A protein surface crowded with lysine and arginine poses an awkward problem: a partner has to accommodate those long, charged side chains while finding enough backbone and nonpolar surface to hold. The site considered here, on small ribosomal subunit protein uS8 from the Parcubacteria group, is such a surface, with an exposed strand beside a helix and a few glutamates among the basic residues. All structures and binding effects described here were computed, and none was measured.

The target sequence was: MDPVADMLTKIRNAQAVGKETVVIPYSKLKAEVAKALIRFGYLKEARRRGRKNKKILELELLYKNNTPKISGLKKISKPSCRVYQSAKNLKSVRGGRGMAVISTTKGILSDKEAKKENLGGEIICEIW

The starting design, a 63-residue minibinder, was: GELVILVINDDDDDDWVTRAFPARGAGRAIRRYLARQARRRGIADVDEFVYNNVRELRRQLNQ

Co-folded model of the target and the binder:
């Protein structure tokens, strides 16, 4: 199971049909990913809401000129083949026009954040 | 462009909001959003809520 990649696929699919929001069950991992996407301009807002025993994560999608902000997604690390990179070997996605979602010891970071912090980690996926 | 990240916590329910705004030129949009959030949450002093959150965002820009 790859919950981050599944989350990003749900976001991409929702944007493709013009939805304003996506609602998924809350988890700390999903929230960290959502916050990274917000910092890098792929989502507008994330909120944790709901009943005490059934918290949800509600995501507000971002569009530019009626075009989804997320245009593509590539799974990098898979259960069958994990992919790690050092900070030194991190490369920008699409010449800087995208981001990688990286799991580090400090949490979920983009490639730019991880490089600035001199942290490597597991490359979960790339987004553009 | 550079972004500022607004975080609003609801301590009673441990709920929260995280939202991005442009770091420059978004002052009116930020204040309108904060006023709307204060009213939805039943906050008595809307102006104080807005002021405190704007101050926190300005601190973020000075780092």
């Amino acid at each position: 199971m790859d919950p981050v990649a599944d989350m990003l696929t749900k976001i991409r699919n929702a944007q493709a049909v013009g939805k304003e929001t996506v609602v998924i069950p809350y988890s700390k991992l999903k929230a960290e990913v959502a916050k990274a996407l917000i910092r890098f301009g792929y989502l507008k807002e994330a909120r944790r809401r709901g009943r005490k025993n059934k918290k949800i994560l509600e995501l507000e999608l971002l569009y530019k000129n009626n075009t989804p902000k997320i245009s593509g997604l590539k799974k990098i690390s898979k259960p069958s083949c994990r992919v790690y990179q050092s900070a030194k070997n991190l490369k920008s996605v699409r010449g800087g026009r995208g981001m990688a979602v990286i799991s580090t010891t400090k949490g979920i970071l983009s490639d730019k954040e991880a490089k600035k912090e001199n942290l490597g980690g597991e490359i979960i996926c790339e987004i553009w | 462009g550079e972004l500022v990240i607004l975080v609003i916590n609801d301590d009673d329910d441990d709920d929260w909001v995280t939202r991005a705004f442009p770091a420059r030129g978004a002052g009116r949009a930020i204040r309108r959003y904060l006023a709307r959030q204060a009213r939805r949450r039943g906050i008595a002093d809307v102006d104080e809520f807005v002021y405190n959150n704007v101050r926190e965002l300005r601190r973020q820009l000075n780092q």

The binder's second strand lay along the target strand, with backbone hydrogen bonds from binder Trp16, Thr18 and Ala20 to target Arg48, Ala46 and Lys44, respectively. Trp16 also packed between the target's helix and strands. Each candidate was built from the working design, the best one so far.

The first candidate carried R19N, and the predicted call was much weaker binding. Arg19, on the binder's pairing strand, had formed salt bridges with target Glu45 and Glu60, despite lying near the like charge of Lys44. Short, neutral asparagine can form no salt bridge, which may explain why no reliable bound structure emerged.

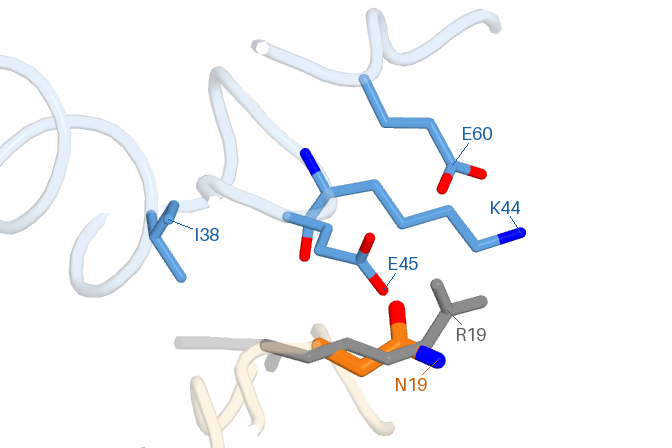
R19N overlaid on the earlier pose near target Lys44, Glu45 and Glu60, with the old side chain gray, the new one orange and target residues blue. These views use one predicted model apiece and draw its polar contacts as dashes; the text goes by what most predictions agree on, which may be fewer bonds.

Incorporating V17W+T18H was predicted to reduce affinity sharply, and left the binder's placement uncertain. Binder Val17 had rested on target Glu45 and Arg47, and Thr18 on Lys35 and Ile38. Both are β-branched residues that suit a strand, and bulky rings may have crowded the pairing, though neither change could be blamed individually.

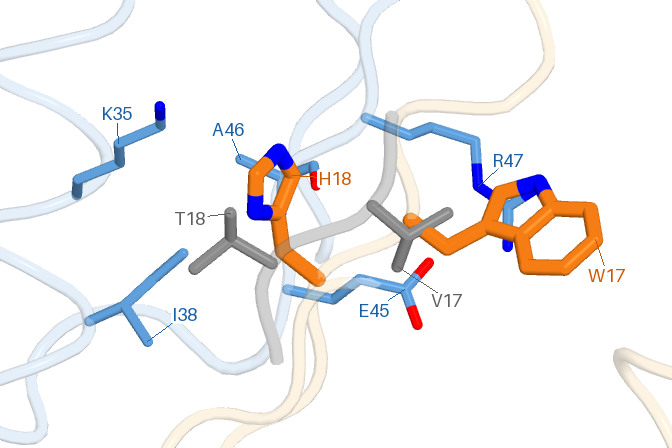
V17W+T18H overlaid on the earlier pose, with target Lys35, Ile38, Glu45 and Arg47.

Benchmarked against the working design, L3M+R19A ranked far lower for predicted binding, with no dependable pose. Leu3, on the binder's first strand, had only grazed target Ile38, Arg39 and Gly41. Removing the Arg19 salt bridges seemed the likelier cause, given the asparagine result.

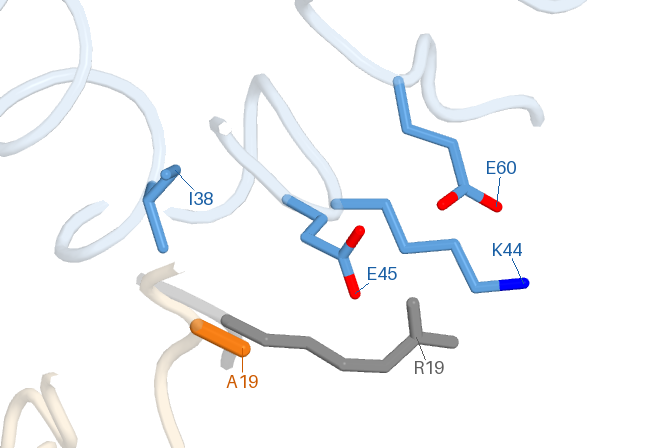
R19A beside target Lys44, Glu45 and Glu60.

For D13S+R19K, the prediction was much poorer binding and no settled complex. Asp13, in a binder loop, had made a backbone hydrogen bond to target Lys55. Lysine kept the charge at position 19, but lacks arginine's broad guanidinium group and may have been unable to span both target glutamates. The serine could also have contributed.

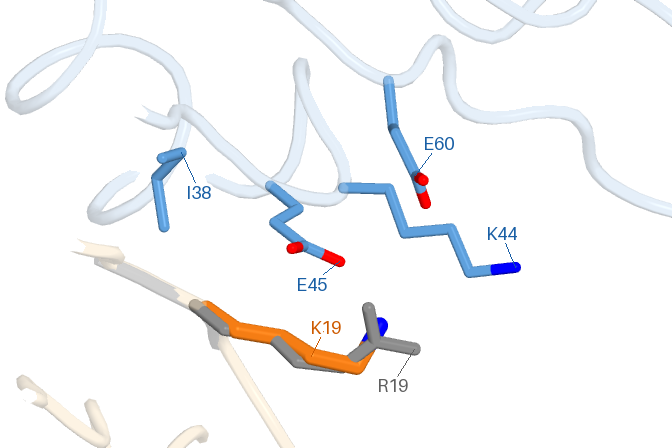
R19K with target Lys44, Glu45 and Glu60.

Introducing Q37E was expected to boost affinity. Gln37, on the binder's first helix, had hardly reached target Arg47, whereas glutamate formed a salt bridge with it, and binder Arg40 now packed against it too. Binder Arg40 and Arg41 both lay near this target arginine, so the added acid plausibly eased a cluster of positive charge. This candidate became the working design.

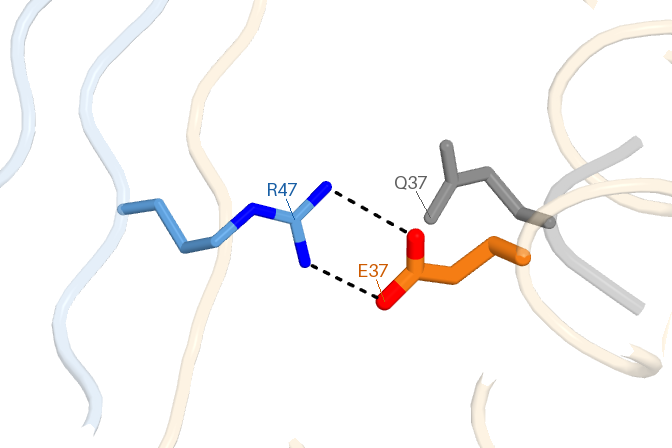
Q37E and target Arg47.

Compared with that design, L3E ranked lower for predicted binding. Binder Leu3 had brushed target Ile38, Arg39 and Gly41, but glutamate kept only a faint touch on Ile38 and formed no salt bridge with Arg39. Adding an acid near a basic residue was apparently not enough, although such slight contacts explained little.

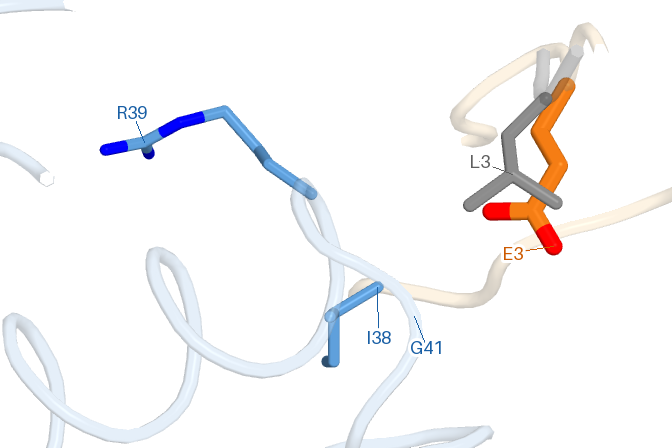
L3E near target Ile38, Arg39 and Gly41.

The call on R19H+A20Y was a large predicted loss of binding, without a credible pose. Histidine is shorter than arginine and mostly neutral, a poor match for target Glu45 and Glu60. Tyrosine also added bulk where binder Ala20 had paired with the backbone of target Lys44, so either change might have done harm.

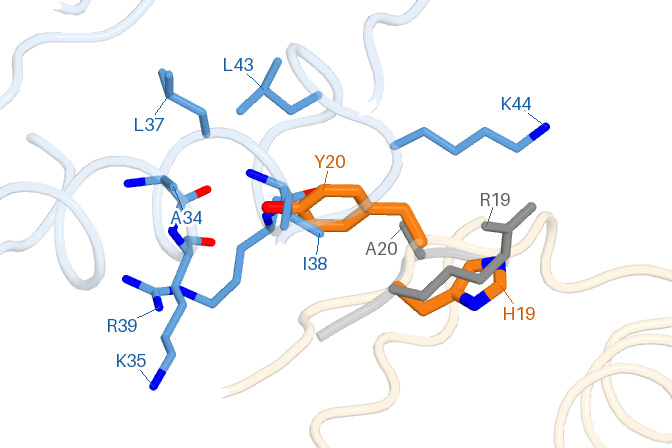
R19H+A20Y overlaid on the earlier pose, with target residues including Ile38, Arg39, Leu43 and Lys44.

Incorporating I5P+E37D was predicted to cut affinity steeply, and the complex could not be modelled reliably. Binder Ile5 lay lightly against target Ile38 and Arg39 in the working design, and proline, which lacks a backbone NH, could have disrupted the binder's first strand. Aspartate at 37 kept the charge but may have fallen short of target Arg47.

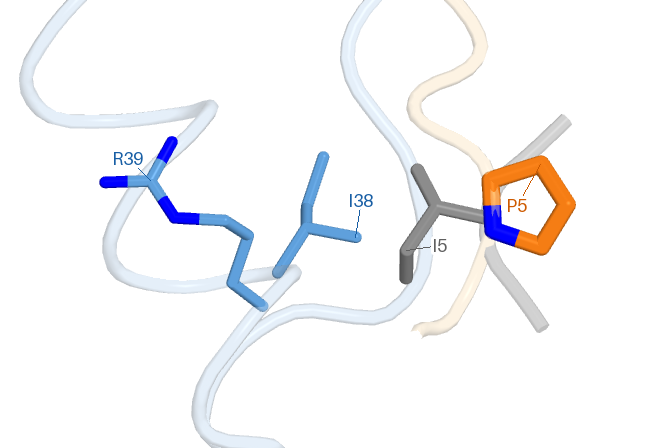
I5P beside target Ile38 and Arg39.

Set against the working design, A20E+Y33L ranked far lower for predicted binding and had no clear placement. Tyr33, on the binder's first helix, had hydrogen-bonded to target Glu45 and Arg47, which leucine's side chain cannot do. Any attraction between the new Glu20 and target Lys44 did not rescue the pair.

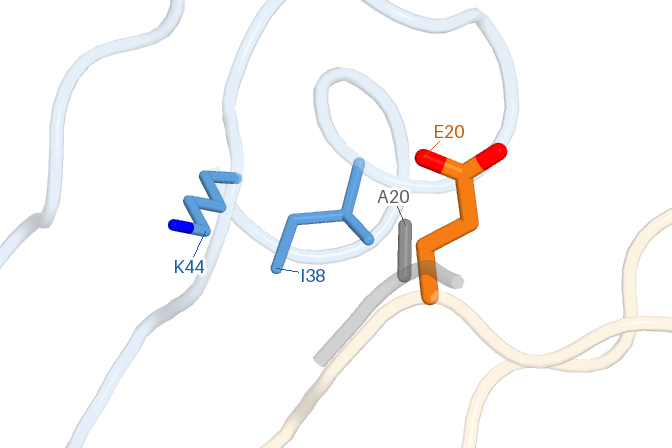
A20E with target Ile38 and Lys44.

With D15R+Y33L, the predicted call was much weaker binding, in an uncertain orientation. Asp15, on the binder's pairing strand, had packed on target Arg48 and Arg49 and formed a salt bridge with Lys55. Arginine would bring positive charge into that basic patch, though the loss of Tyr33 confounded the result.

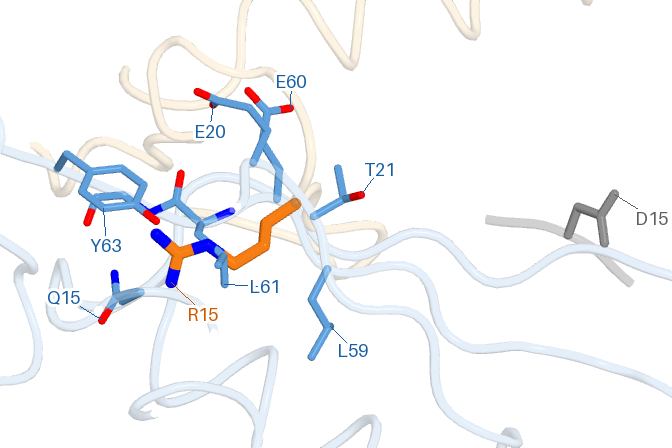
D15R overlaid on the earlier pose, with target residues including Glu20, Glu60 and Tyr63.

Introducing D14H+Y33F was expected to reduce affinity. Binder Asp14 had made a backbone hydrogen bond to target Arg48, which histidine merely brushed. Phenylalanine kept the ring at 33 but lost the hydrogen bonds to target Glu45 and Arg47. Both sites loosened, suggesting roles for the acid and the hydroxyl without separating them.

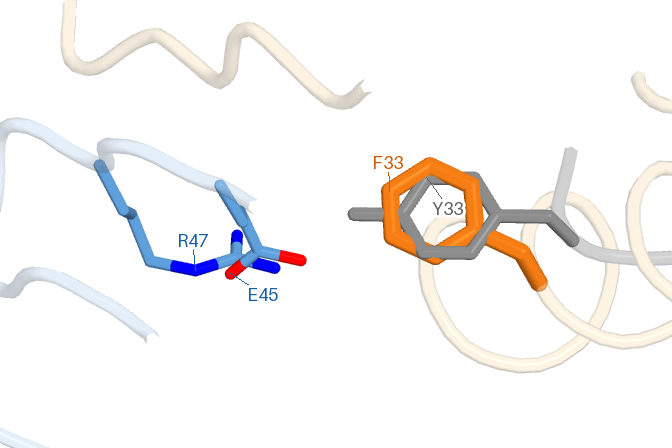
Y33F near target Glu45 and Arg47.

Benchmarked against the working design, D15Y ranked far lower for predicted binding, and no trustworthy pose remained. This lone change replaced the binder's salt-bridge partner for target Lys55 with a large neutral ring. Together with the arginine variant, it suggested that the patch around target Arg48 and Arg49 preferred a small acid.

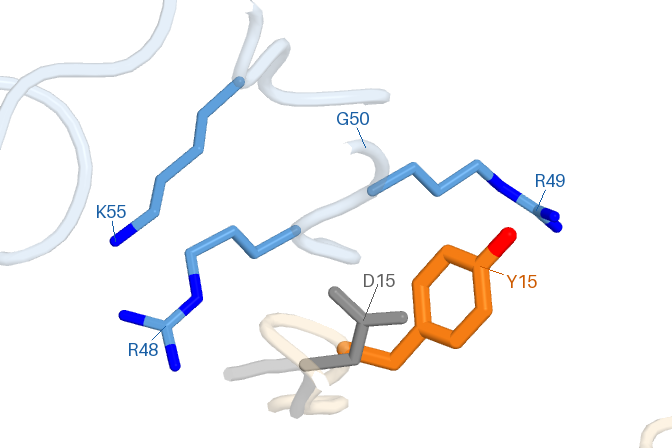
D15Y among target Arg48, Arg49, Gly50 and Lys55.

The prediction for D14H+D15Y was much poorer binding, again without a defined complex. The binder lost neighboring acids facing target Arg48, Arg49 and Lys55. Since D15Y alone had already caused a large drop, the histidine's share could not be judged.

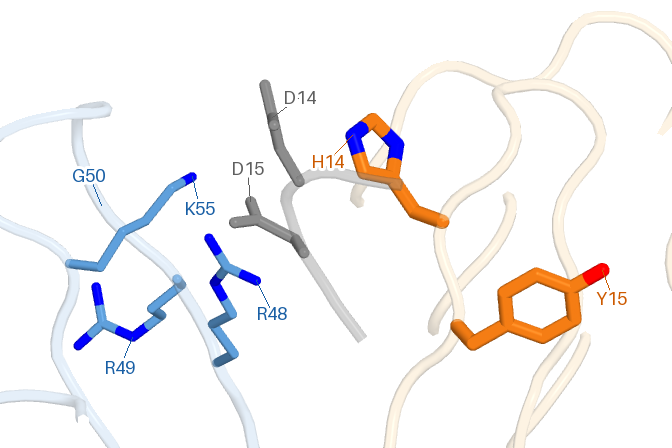
D14H+D15Y overlaid on the earlier pose, with target Arg48, Arg49 and Lys55.

Incorporating L3A+V17L was predicted to lower affinity greatly, leaving the binding mode unresolved. Leucine, like tryptophan earlier, is larger than binder Val17 and lacks its β-branch, so it may have fitted poorly against target Glu45 and Arg47. Trimming Leu3 might also have weakened the binder's own fold.

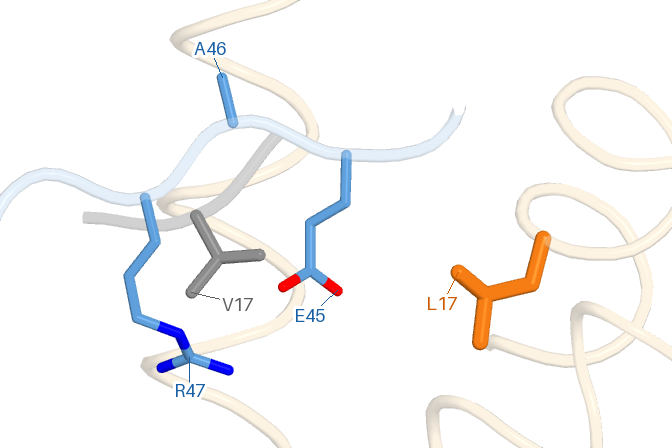
V17L overlaid on the earlier pose, with target Glu45, Ala46 and Arg47.

Measured against the working design's prediction, E37K ranked far lower for binding and gave no convincing pose. Lysine replaced the salt-bridge partner of target Arg47 with another positive charge, near binder Arg40 and Arg41. Glutamate, glutamine and lysine thus fell in the order that electrostatics would suggest.

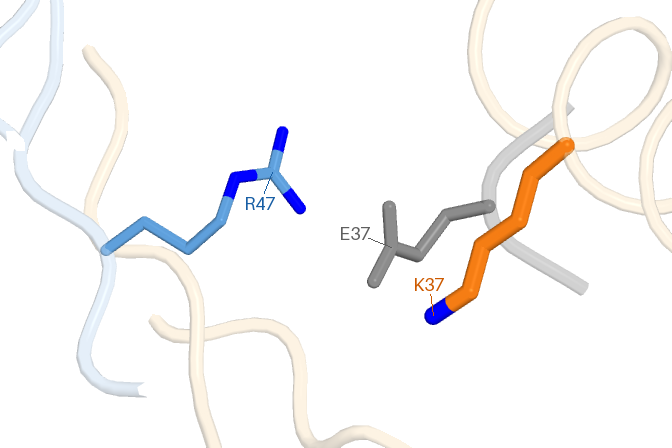
E37K and target Arg47.

For D13T+T18V, the predicted call was stronger binding. Binder Asp13 only grazed target Arg48 in the working design, whereas Thr13 restored the loop's backbone hydrogen bond to Lys55, and binder Asp14 regained a salt bridge with Arg48 present at the start. Val18 kept threonine's contacts with target Lys35, Ile38 and Ala46. Swapping a hydroxyl for a methyl preserves the branched shape and may better suit that nonpolar patch. Neither change was isolated, and both were carried forward.

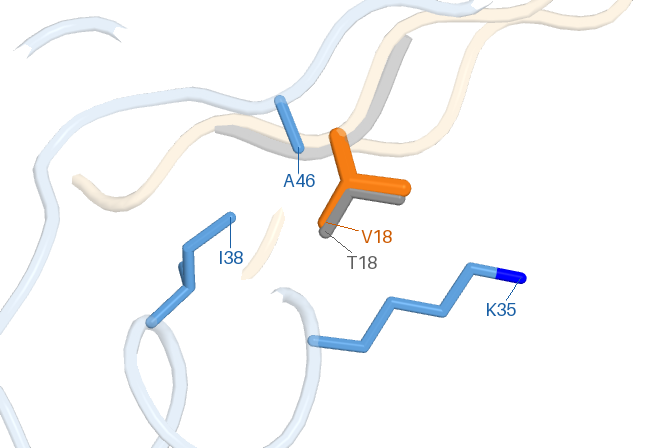
T18V with target Lys35, Ile38 and Ala46.

The best design overall combined D13T+T18V+Q37E. It ranked far above the start for predicted binding, and its interface was modelled with confidence.

Its sequence was: GELVILVINDDDTDDWVVRAFPARGAGRAIRRYLAREARRRGIADVDEFVYNNVRELRRQLNQ

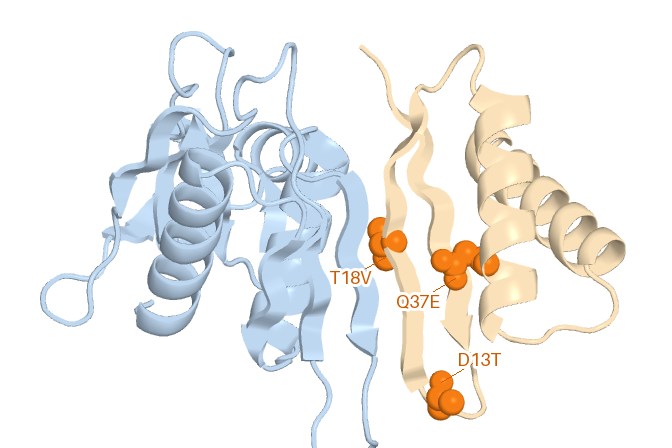
The final complex, with the target pale blue, the binder pale orange and side chains that differ from the start as orange spheres.

For this target, the predictions favored a binder strand paired through positions 16, 18 and 20, with compact, β-branched valines at 17 and 18 and a small residue at 20. Binder Trp16 packed broadly against target Ala31, Lys35, Leu57 and the paired strand, although it was never varied. Charge was best placed residue by residue: binder Asp14 toward target Arg48, Asp15 toward Lys55, Glu37 toward Arg47, and Arg19 toward Glu45 and Glu60. Binder Tyr33 supplied a hydroxyl for target Glu45, and Thr13 accompanied a loop bonded to target Lys55.

The predictions disfavored positive charge at binder position 37, tyrosine at 15, glutamate at 3 and every tested replacement of Arg19. Bulkier residues at 17, 18 or 20, proline at 5, arginine at 15, aspartate at 37 and loss of the Tyr33 hydroxyl also looked best avoided, though that evidence came only from paired changes.